# Mutating a minibinder against L-dopachrome isomerase

The target is L-dopachrome isomerase from Flavonifractor.

Target sequence: MPCIVMYTNVEVPKEKAEELKKALVVSWEKLPGKSERWLMTTIRDNTTMFFGGKDTPAAFVNFKILGSLGRENCEILNEEFLTDVSQVLGIQKERIFVAHDECPSWGWVKN

Starting binder: SDAARIDPIIVMFALPGPDGRPVVGVVEAYRVGDARYIEYSDSRRGLVWRPEPRRLTREEAVAEARRVAAEAEAELRRALR

The predicted pose of the binder on its target:
Amino acid sequence: MPCIVMYTNVEVPKEKAEELKKALVVSWEKLPGKSERWLMTTIRDNTTMFFGGKDTPAAFVNFKILGSLGRENCEILNEEFLTDVSQVLGIQKERIFVAHDECPSWGWVKN
Amino acid sequence: SDAARIDPIIVMFALPGPDGRPVVGVVEAYRVGDARYIEYSDSRRGLVWRPEPRRLTREEAVAEARRVAAEAEAELRRALR
């Protein structure tokens, strides 16, 4: 179950948030067998953030996934998510970071 | 739940790594109830440090998160020499 949690110190209006979510879905679906059906995306804007001692525009994407994507797929997503955030929000790529959390266990509703 | 993490503060730094890839450190401070957690992780070691939560004002949490990040950066810079 993939979950994208993005933090930024930039204000993200609703229209930009929808645009970003759509771009992240496109990027996610470039991987074989991946679908937005199971993708959760959360954007936390106006977060207090510092990088290099400065609070100029920045973003941190924490990508959580059940199991492992492997190094190559992680590198593909890193570049894709970096590009999506930079293009939609206008944040310099050098101030955007992506981390992958490989979660061994997930819970969801059971029937 | 992530919904229980209130008012996150994120402080990041990057240092040149031994193979040309940066080593990135991240301090995240957040509130759950009346207490603030502060966590430090880096791209070499994962989660490195997570002390017991404390009662901090927001301003104290910002200052502490920045202090922890500065100390972690200095330590890591020495280790990478």

Every structure, gain, loss and neutral result described here is a computational estimate, not a measurement.

## Variant 1

What does D2E/R58H do to the starting binder, the first template?

Prediction: The pair is predicted to boost binding. Binder Asp2, in a loop, only grazes the target. Glu2, one methylene longer, forms a salt bridge with target Lys64 and hydrogen bonds with Tyr7 and, through its backbone, Arg44. In the binder helix, His58 gives up the hydrogen bond that Arg58 makes to target Thr48. The new loop contacts may explain the gain, but neither mutation is tested alone. This variant becomes the template.

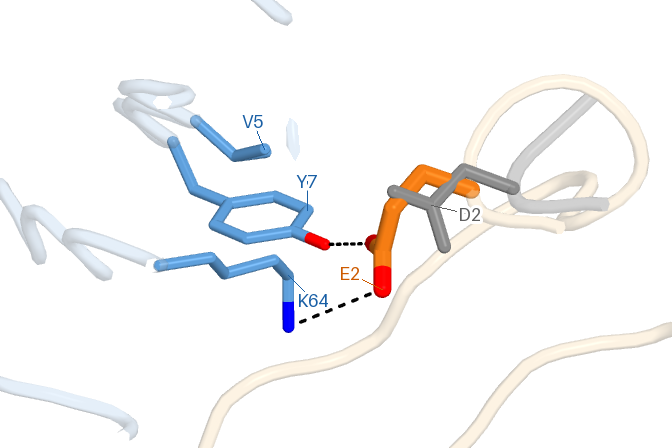
D2E near target Val5, Tyr7 and Lys64, with the old side chain gray, the new one orange and target residues blue. In every panel, a dashed line is a polar contact in that particular model; the discussion ignores those that don't recur across predictions.

## Variant 2

How does V24L/E52P compare with the template?

Prediction: Predicted binding is essentially unchanged. Position 24, on the binder's second strand, rests against target Phe97 as either valine or leucine. Binder loop position 52 has no lasting contact before or after. The template is kept.

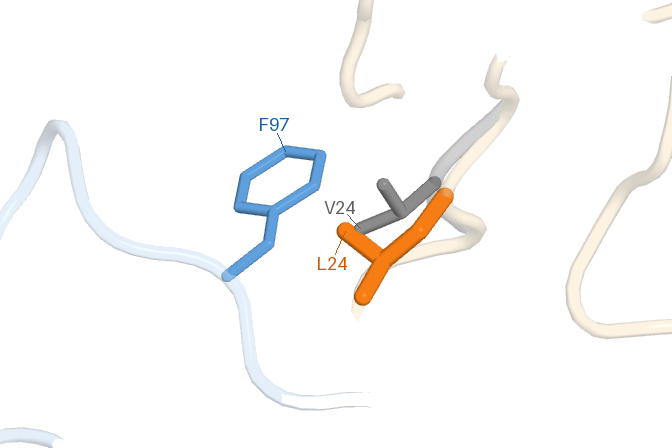
V24L beside target Phe97.

## Variant 3

What follows from I6Q/V24L/T57S?

Prediction: There is a predicted gain, which the contacts do not explain. Binder position 6 still only brushes target Arg44, Leu24 meets target Phe97 as valine does, and binder position 57 forms no stable contact. V24L also appears in the neutral variant 2, so it cannot simply take the credit. All three mutations enter the template.

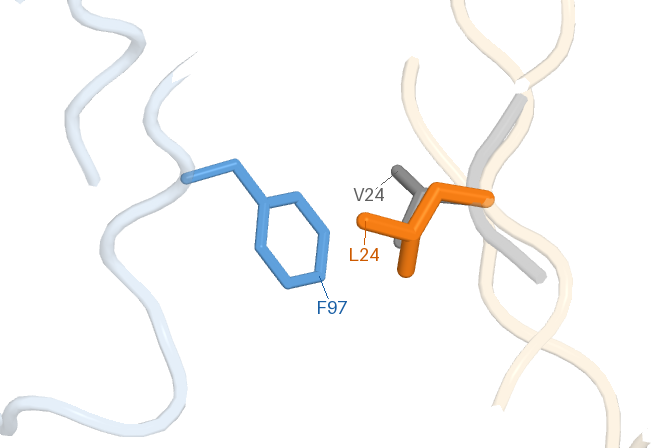
V24L and its target neighbor Phe97.

## Variant 4

What is the effect of E2P/I10L?

Prediction: It is predicted to diminish binding. Pro2 loses everything Glu2 does at target Val5, Tyr7 and Lys64, and binder Glu28 also loses its hydrogen bond to that tyrosine. On the binder's first strand, Leu10 preserves isoleucine's packing and its backbone hydrogen bonds to target Thr48 and Phe50, while adding contact with Phe60. The lost polar interactions are therefore the likelier cause. Neither mutation is kept.

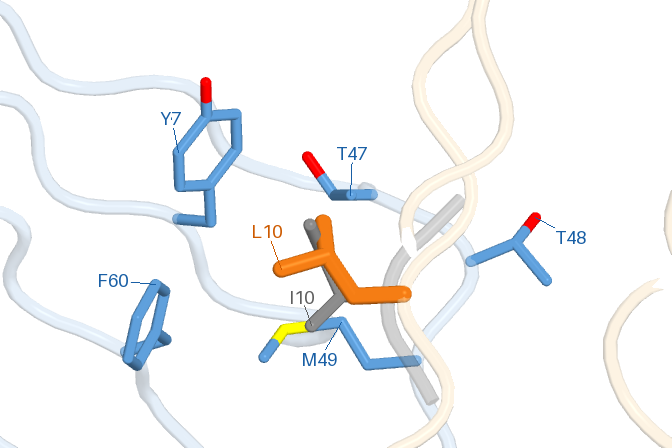
I10L among target Tyr7, Met49 and Phe60.

## Variant 5

How does the template respond to E2Y/R5L?

Prediction: The result is a predicted loss. Tyr2 still lies against target Val5 and Lys64, but without a carboxylate it forms no salt bridge, and the hydrogen bond to target Tyr7 goes too. Leu5 retains arginine's hydrogen bond to target Arg44, which uses the binder backbone. The contacts point toward position 2, though they cannot clear R5L. The template stands.

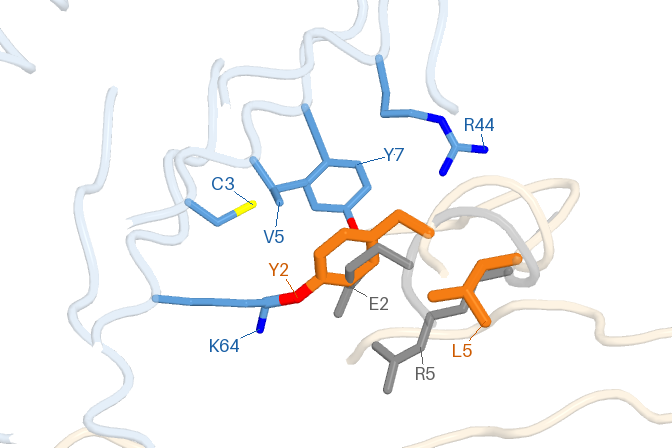
E2Y/R5L with target Val5, Tyr7, Arg44 and Lys64.

## Variant 6

What happens with M12V/R66W?

Prediction: These mutations are predicted to diminish binding sharply. Met12, on the binder's first strand, touches target Phe51, Phe60 and Phe97. The shorter valine no longer reaches Phe60 and loses a backbone hydrogen bond to target Gly52. In the helix, Trp66 stays against target Phe50 and touches Gly53, but lacks arginine's hydrogen bond to the Gly53 backbone. Either mutation could loosen this end of the interface, and both are dropped.

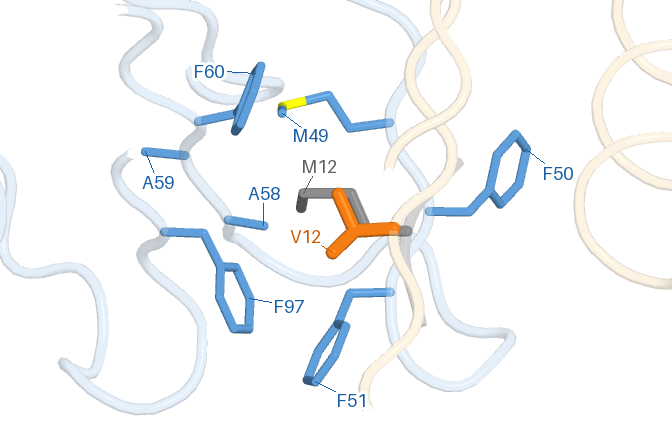
M12V facing target Phe51, Phe60 and Phe97.

## Variant 7

Does E2D/I10H alter the picture?

Prediction: The predicted effect is neutral. Asp2 loses the hydrogen bond to target Tyr7 but keeps the Lys64 salt bridge and bonds to Arg44 through its backbone, so the shorter acid can also reach the lysine. His10 maintains isoleucine's backbone pairing and its contacts with target Tyr7 and Met49, and adds Phe60. Its ring appears able to fill this space. The template retains Glu2 and Ile10.

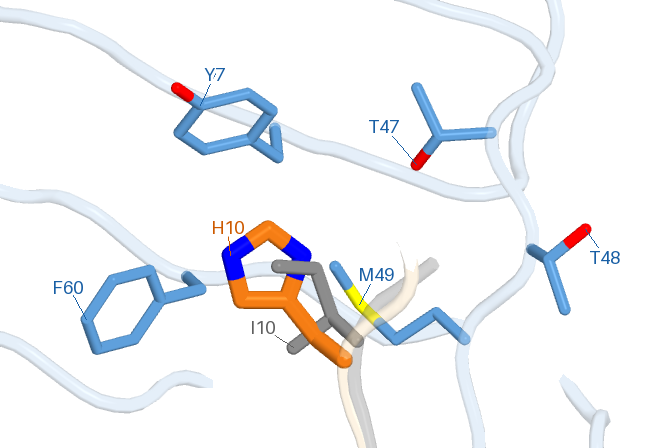
I10H alongside target Tyr7, Met49 and Phe60.

## Variant 8

How does A14V/L24E/R66H fare?

Prediction: It brings a large predicted loss. Val14 contacts target Phe51 as alanine does. Glu24 remains against target Phe97, but placing a charge where leucine meets an aromatic ring probably carries a desolvation cost. His66 keeps contact with target Phe50 while losing the hydrogen bond to Gly53. A new contact between binder Val26 and target Phe97 does not compensate, and the template stays.

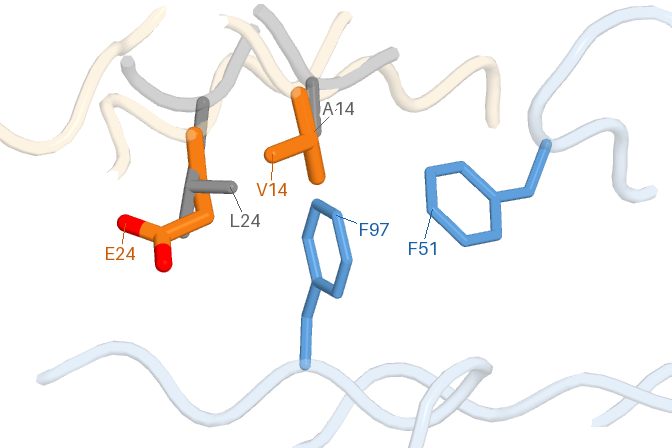
A14V/L24E next to target Phe51 and Phe97.

## Variant 9

What should be expected of P8L/I10H?

Prediction: The combination is predicted to diminish binding. Leu8 keeps proline's contacts with target Tyr7, Arg44 and Thr47 and even adds a backbone hydrogen bond to Thr48. His10 behaves as in variant 7, while binder Glu28 loses its hydrogen bond to target Tyr7. These mixed changes give no clear cause, although proline's rigidity may help shape the loop leading into the first strand. The variant is set aside.

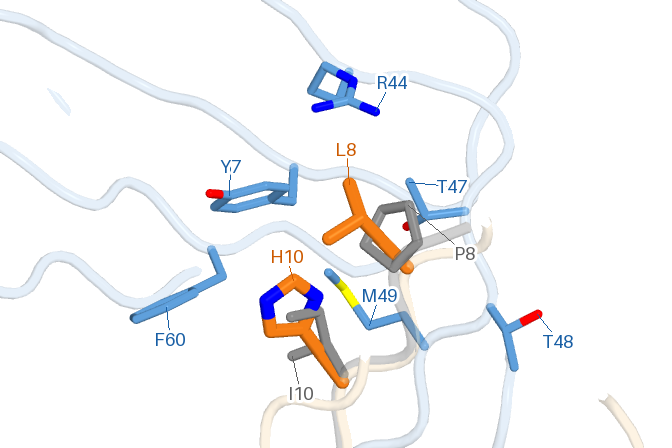
P8L/I10H near target Tyr7, Arg44, Thr48 and Phe60.

## Variant 10

Where does E2I/V11A/E28R leave the binder?

Prediction: Predicted binding falls steeply. Ile2 holds none of glutamate's contacts, including the salt bridge to target Lys64. Ala11 scarcely reaches target Phe50, which valine packs against. On the second strand, Arg28 trades glutamate's hydrogen bond to target Tyr7 for contact with Phe60. With several sites disturbed together, the loss cannot be assigned to one. None of the mutations is kept.

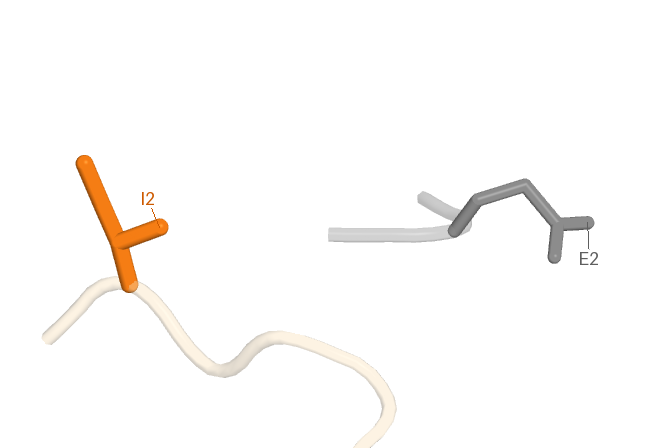
E2I, with the old binder laid onto the new pose and no target residue near enough to draw.

## Variant 11

What comes of R21L/L24I?

Prediction: This is a predicted loss, with little in the contacts to account for it. Binder position 21 has no persistent target partner in either form, and Ile24 touches target Phe97 as leucine does. Isoleucine's branching near the backbone might fit less well, or removing the arginine's charge might matter indirectly. The template is unchanged.

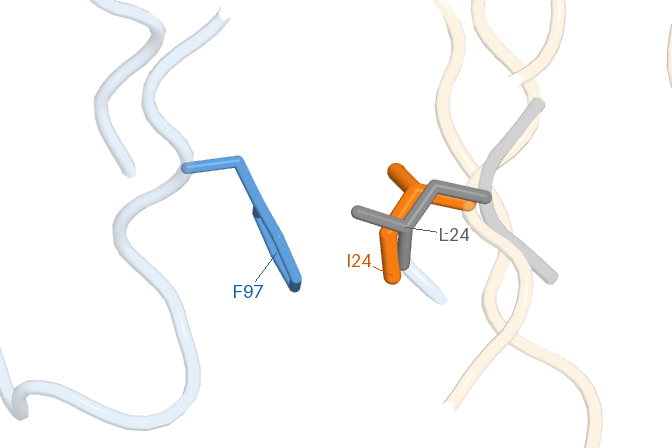
L24I against target Phe97.

## Variant 12

How does V11L/F13A/V62P affect the complex?

Prediction: It is predicted to diminish binding greatly, and the binder cannot be placed reliably on the target. In the template, Val11 and Val62 both press on target Phe50, while binder Phe13 skims target Phe51. Proline may disrupt the helix, and removing a phenylalanine ring may weaken the binder's own packing, but there are no dependable new contacts to check. The template stays.

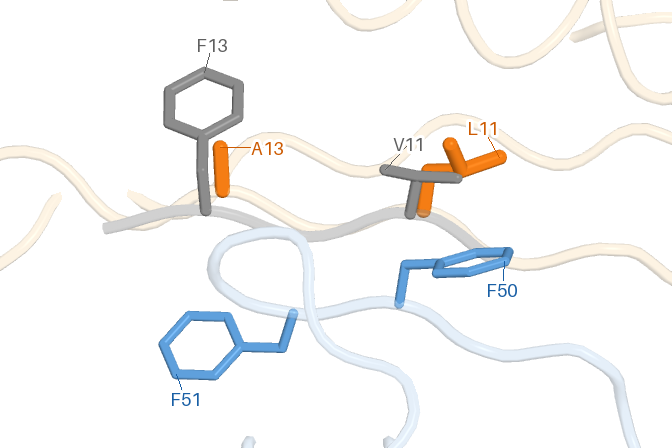
V11L/F13A with target Phe50 and Phe51.

## Variant 13

What is the result of I10M/M12Y/H58T?

Prediction: A large predicted loss follows. Met10 contacts target Thr47 in place of Met49. Tyr12 picks up Met49 but loses target Phe97 and the backbone bond to Gly52. Thr58 lacks the hydrogen bond to target Thr48 that His58 makes in the current template, and binder Pro8 and Val26 shed contacts too. One reading is that a rigid ring replacing flexible Met12 shifts the strand's fit, though no mutation is isolated. All are discarded.

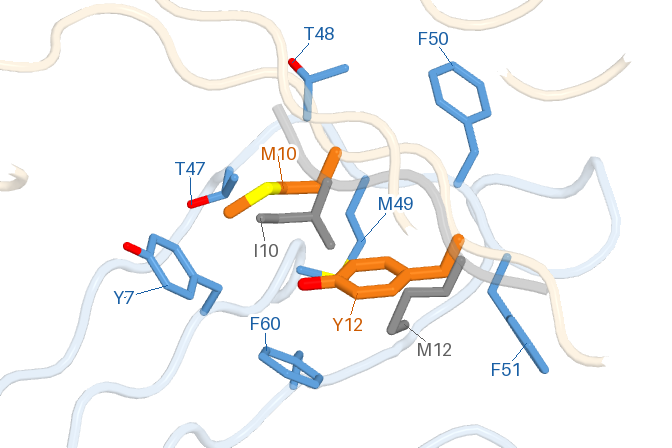
I10M/M12Y among target Tyr7, Met49, Phe51 and Phe60.

## Variant 14

What does I10A/V11S do?

Prediction: The predicted loss is severe, and no trustworthy bound arrangement emerges. In the template, Ile10 lies against target Tyr7 and Met49, and Val11 against target Phe50. Alanine and serine can still form backbone hydrogen bonds, but they offer less nonpolar surface and favor strands less. Strand pairing here probably needs side-chain support. The template is retained.

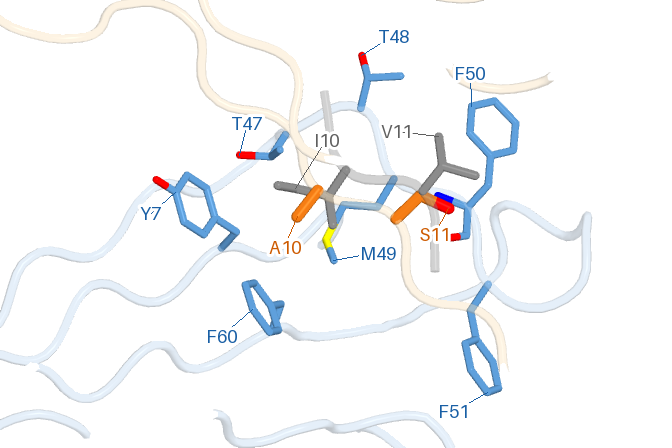
I10A/V11S laid onto the earlier design's pose, near target Tyr7, Met49 and Phe50.

## Variant 15

How does A14L/E28M compare?

Prediction: The pair is predicted to boost binding. Ala14 touches only target Phe51, whereas Leu14 also reaches Phe97. Met28 exchanges glutamate's hydrogen bond to target Tyr7 for packing against both Tyr7 and Phe60, and binder Ile10 gains contact with target Thr47. Fuller nonpolar coverage of the aromatic rings is a plausible reason, though each mutation's share is unknown. The Glu28 hydrogen bond is evidently dispensable in this setting. This variant becomes the template.

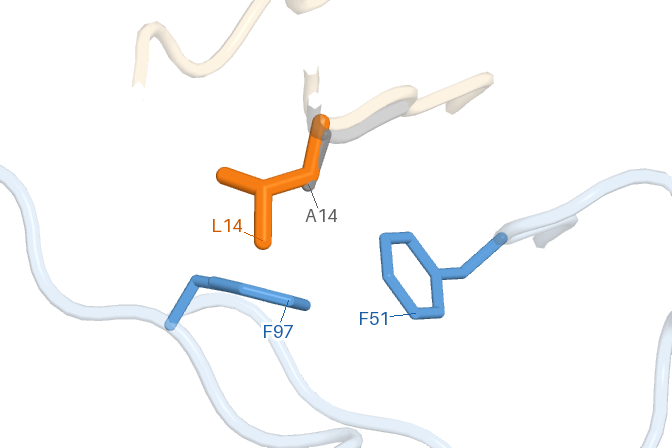
A14L beside target Phe51 and Phe97.

## Variant 16

What happens when the template takes R5I/I9Q/L24R?

Prediction: The mutations are predicted to diminish binding substantially. Each position keeps its target partner: Arg44 for the Ile5 backbone, Thr48 for Gln9 and Phe97 for Arg24. Yet binder Ile10, Met12 and Leu14 lose touch with target Phe60, Met49 and Phe97, respectively. A charge at position 24 may unsettle the nonpolar cluster, consistent with variant 8, although the other mutations could contribute. The template stands.

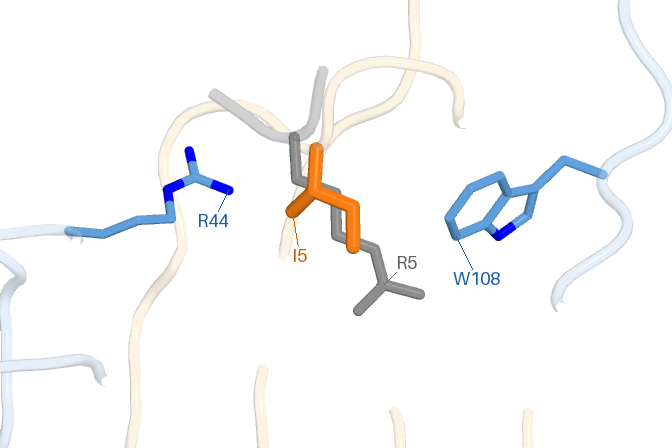
R5I near target Arg44 and Trp108.

## Variant 17

What is the outcome of Q6N/I9V/L14F?

Prediction: It is a large predicted loss, which the contacts explain poorly. Like the residues they replace, Asn6 grazes target Arg44, Val9 meets target Thr48, and Phe14 touches target Phe51 and Phe97. Only the backbone hydrogen bond from binder Arg5 to target Arg44 disappears. Phenylalanine may be too bulky here, or the other mutations may shift the loop. None is carried forward.

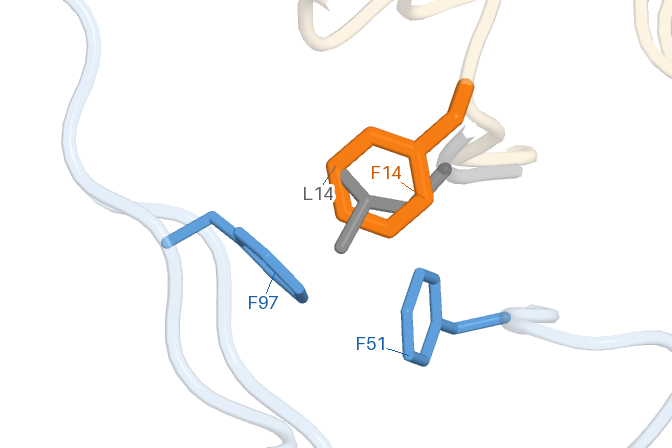
L14F next to target Phe51 and Phe97.

## Variant 18

How does the template respond to A3L/I10L?

Prediction: Predicted binding holds about level. Leu3 reaches target Thr42, where alanine has no steady partner, and binder Glu2 gains packing against target Val5 and Tyr7. Leu10 keeps the backbone pairing but loses target Thr47, and binder Met28 loses target Phe60. These changes may offset one another. The template is kept.

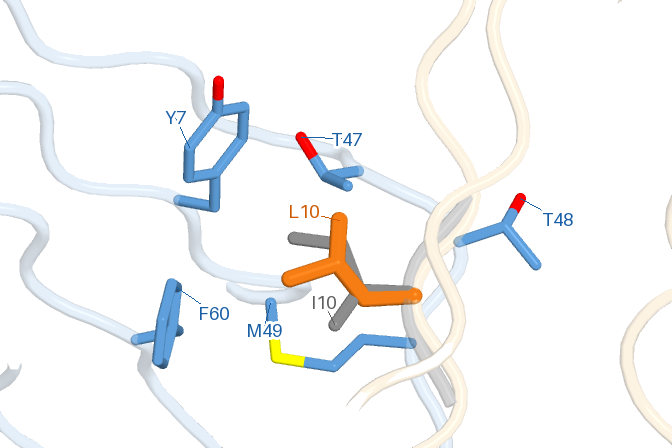
I10L with target Tyr7, Thr47, Met49 and Phe60.

## What this target wants from a binder

The best design is variant 15, which carries D2E/I6Q/A14L/V24L/E28M/T57S/R58H. It shows a large predicted gain over the start and a confidently modelled interface.

Final binder: SEAARQDPIIVMFLLPGPDGRPVLGVVMAYRVGDARYIEYSDSRRGLVWRPEPRRLSHEEAVAEARRVAAEAEAELRRALR

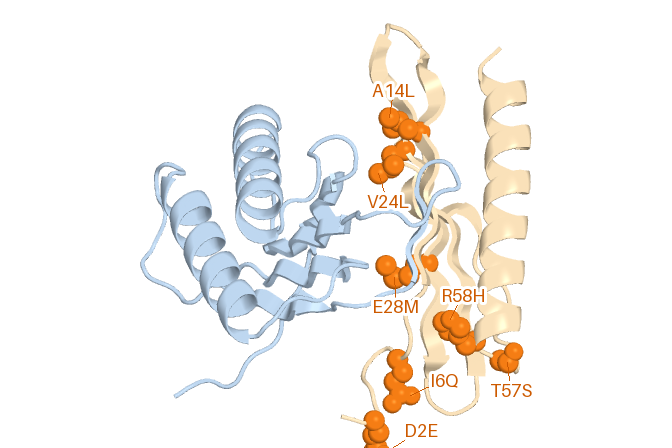
The final complex, with the target pale blue, the binder pale orange and side chains that differ from the start as orange spheres.

The predictions favor a binder strand that pairs with the target backbone at Thr48, Phe50 and Gly52, through binder positions 10 and 12. Position 10 appears to need bulk against target Tyr7 and Met49: isoleucine serves, while leucine and histidine each occur in both neutral and losing variants. Flexible Met12 spans target Phe51, Phe60 and Phe97. Binder Leu14, Leu24, Val26 and Met28 extend this nonpolar cover, and Val11 and Val62 meet target Phe50.

At the edges, the favored design keeps Pro8, Ile9 and Arg66, the last bonding to the backbone of target Gly53. An acid at binder position 2 also seems preferred, although its salt bridge to target Lys64 is not a steady feature of the final model.

The predictions argue against charge at binder position 24, small side chains at 10 and 11, valine or tyrosine at 12, replacing Arg66, proline in the helix and possibly phenylalanine at 14. Because every variant combines mutations, each of these single-position preferences remains an inference.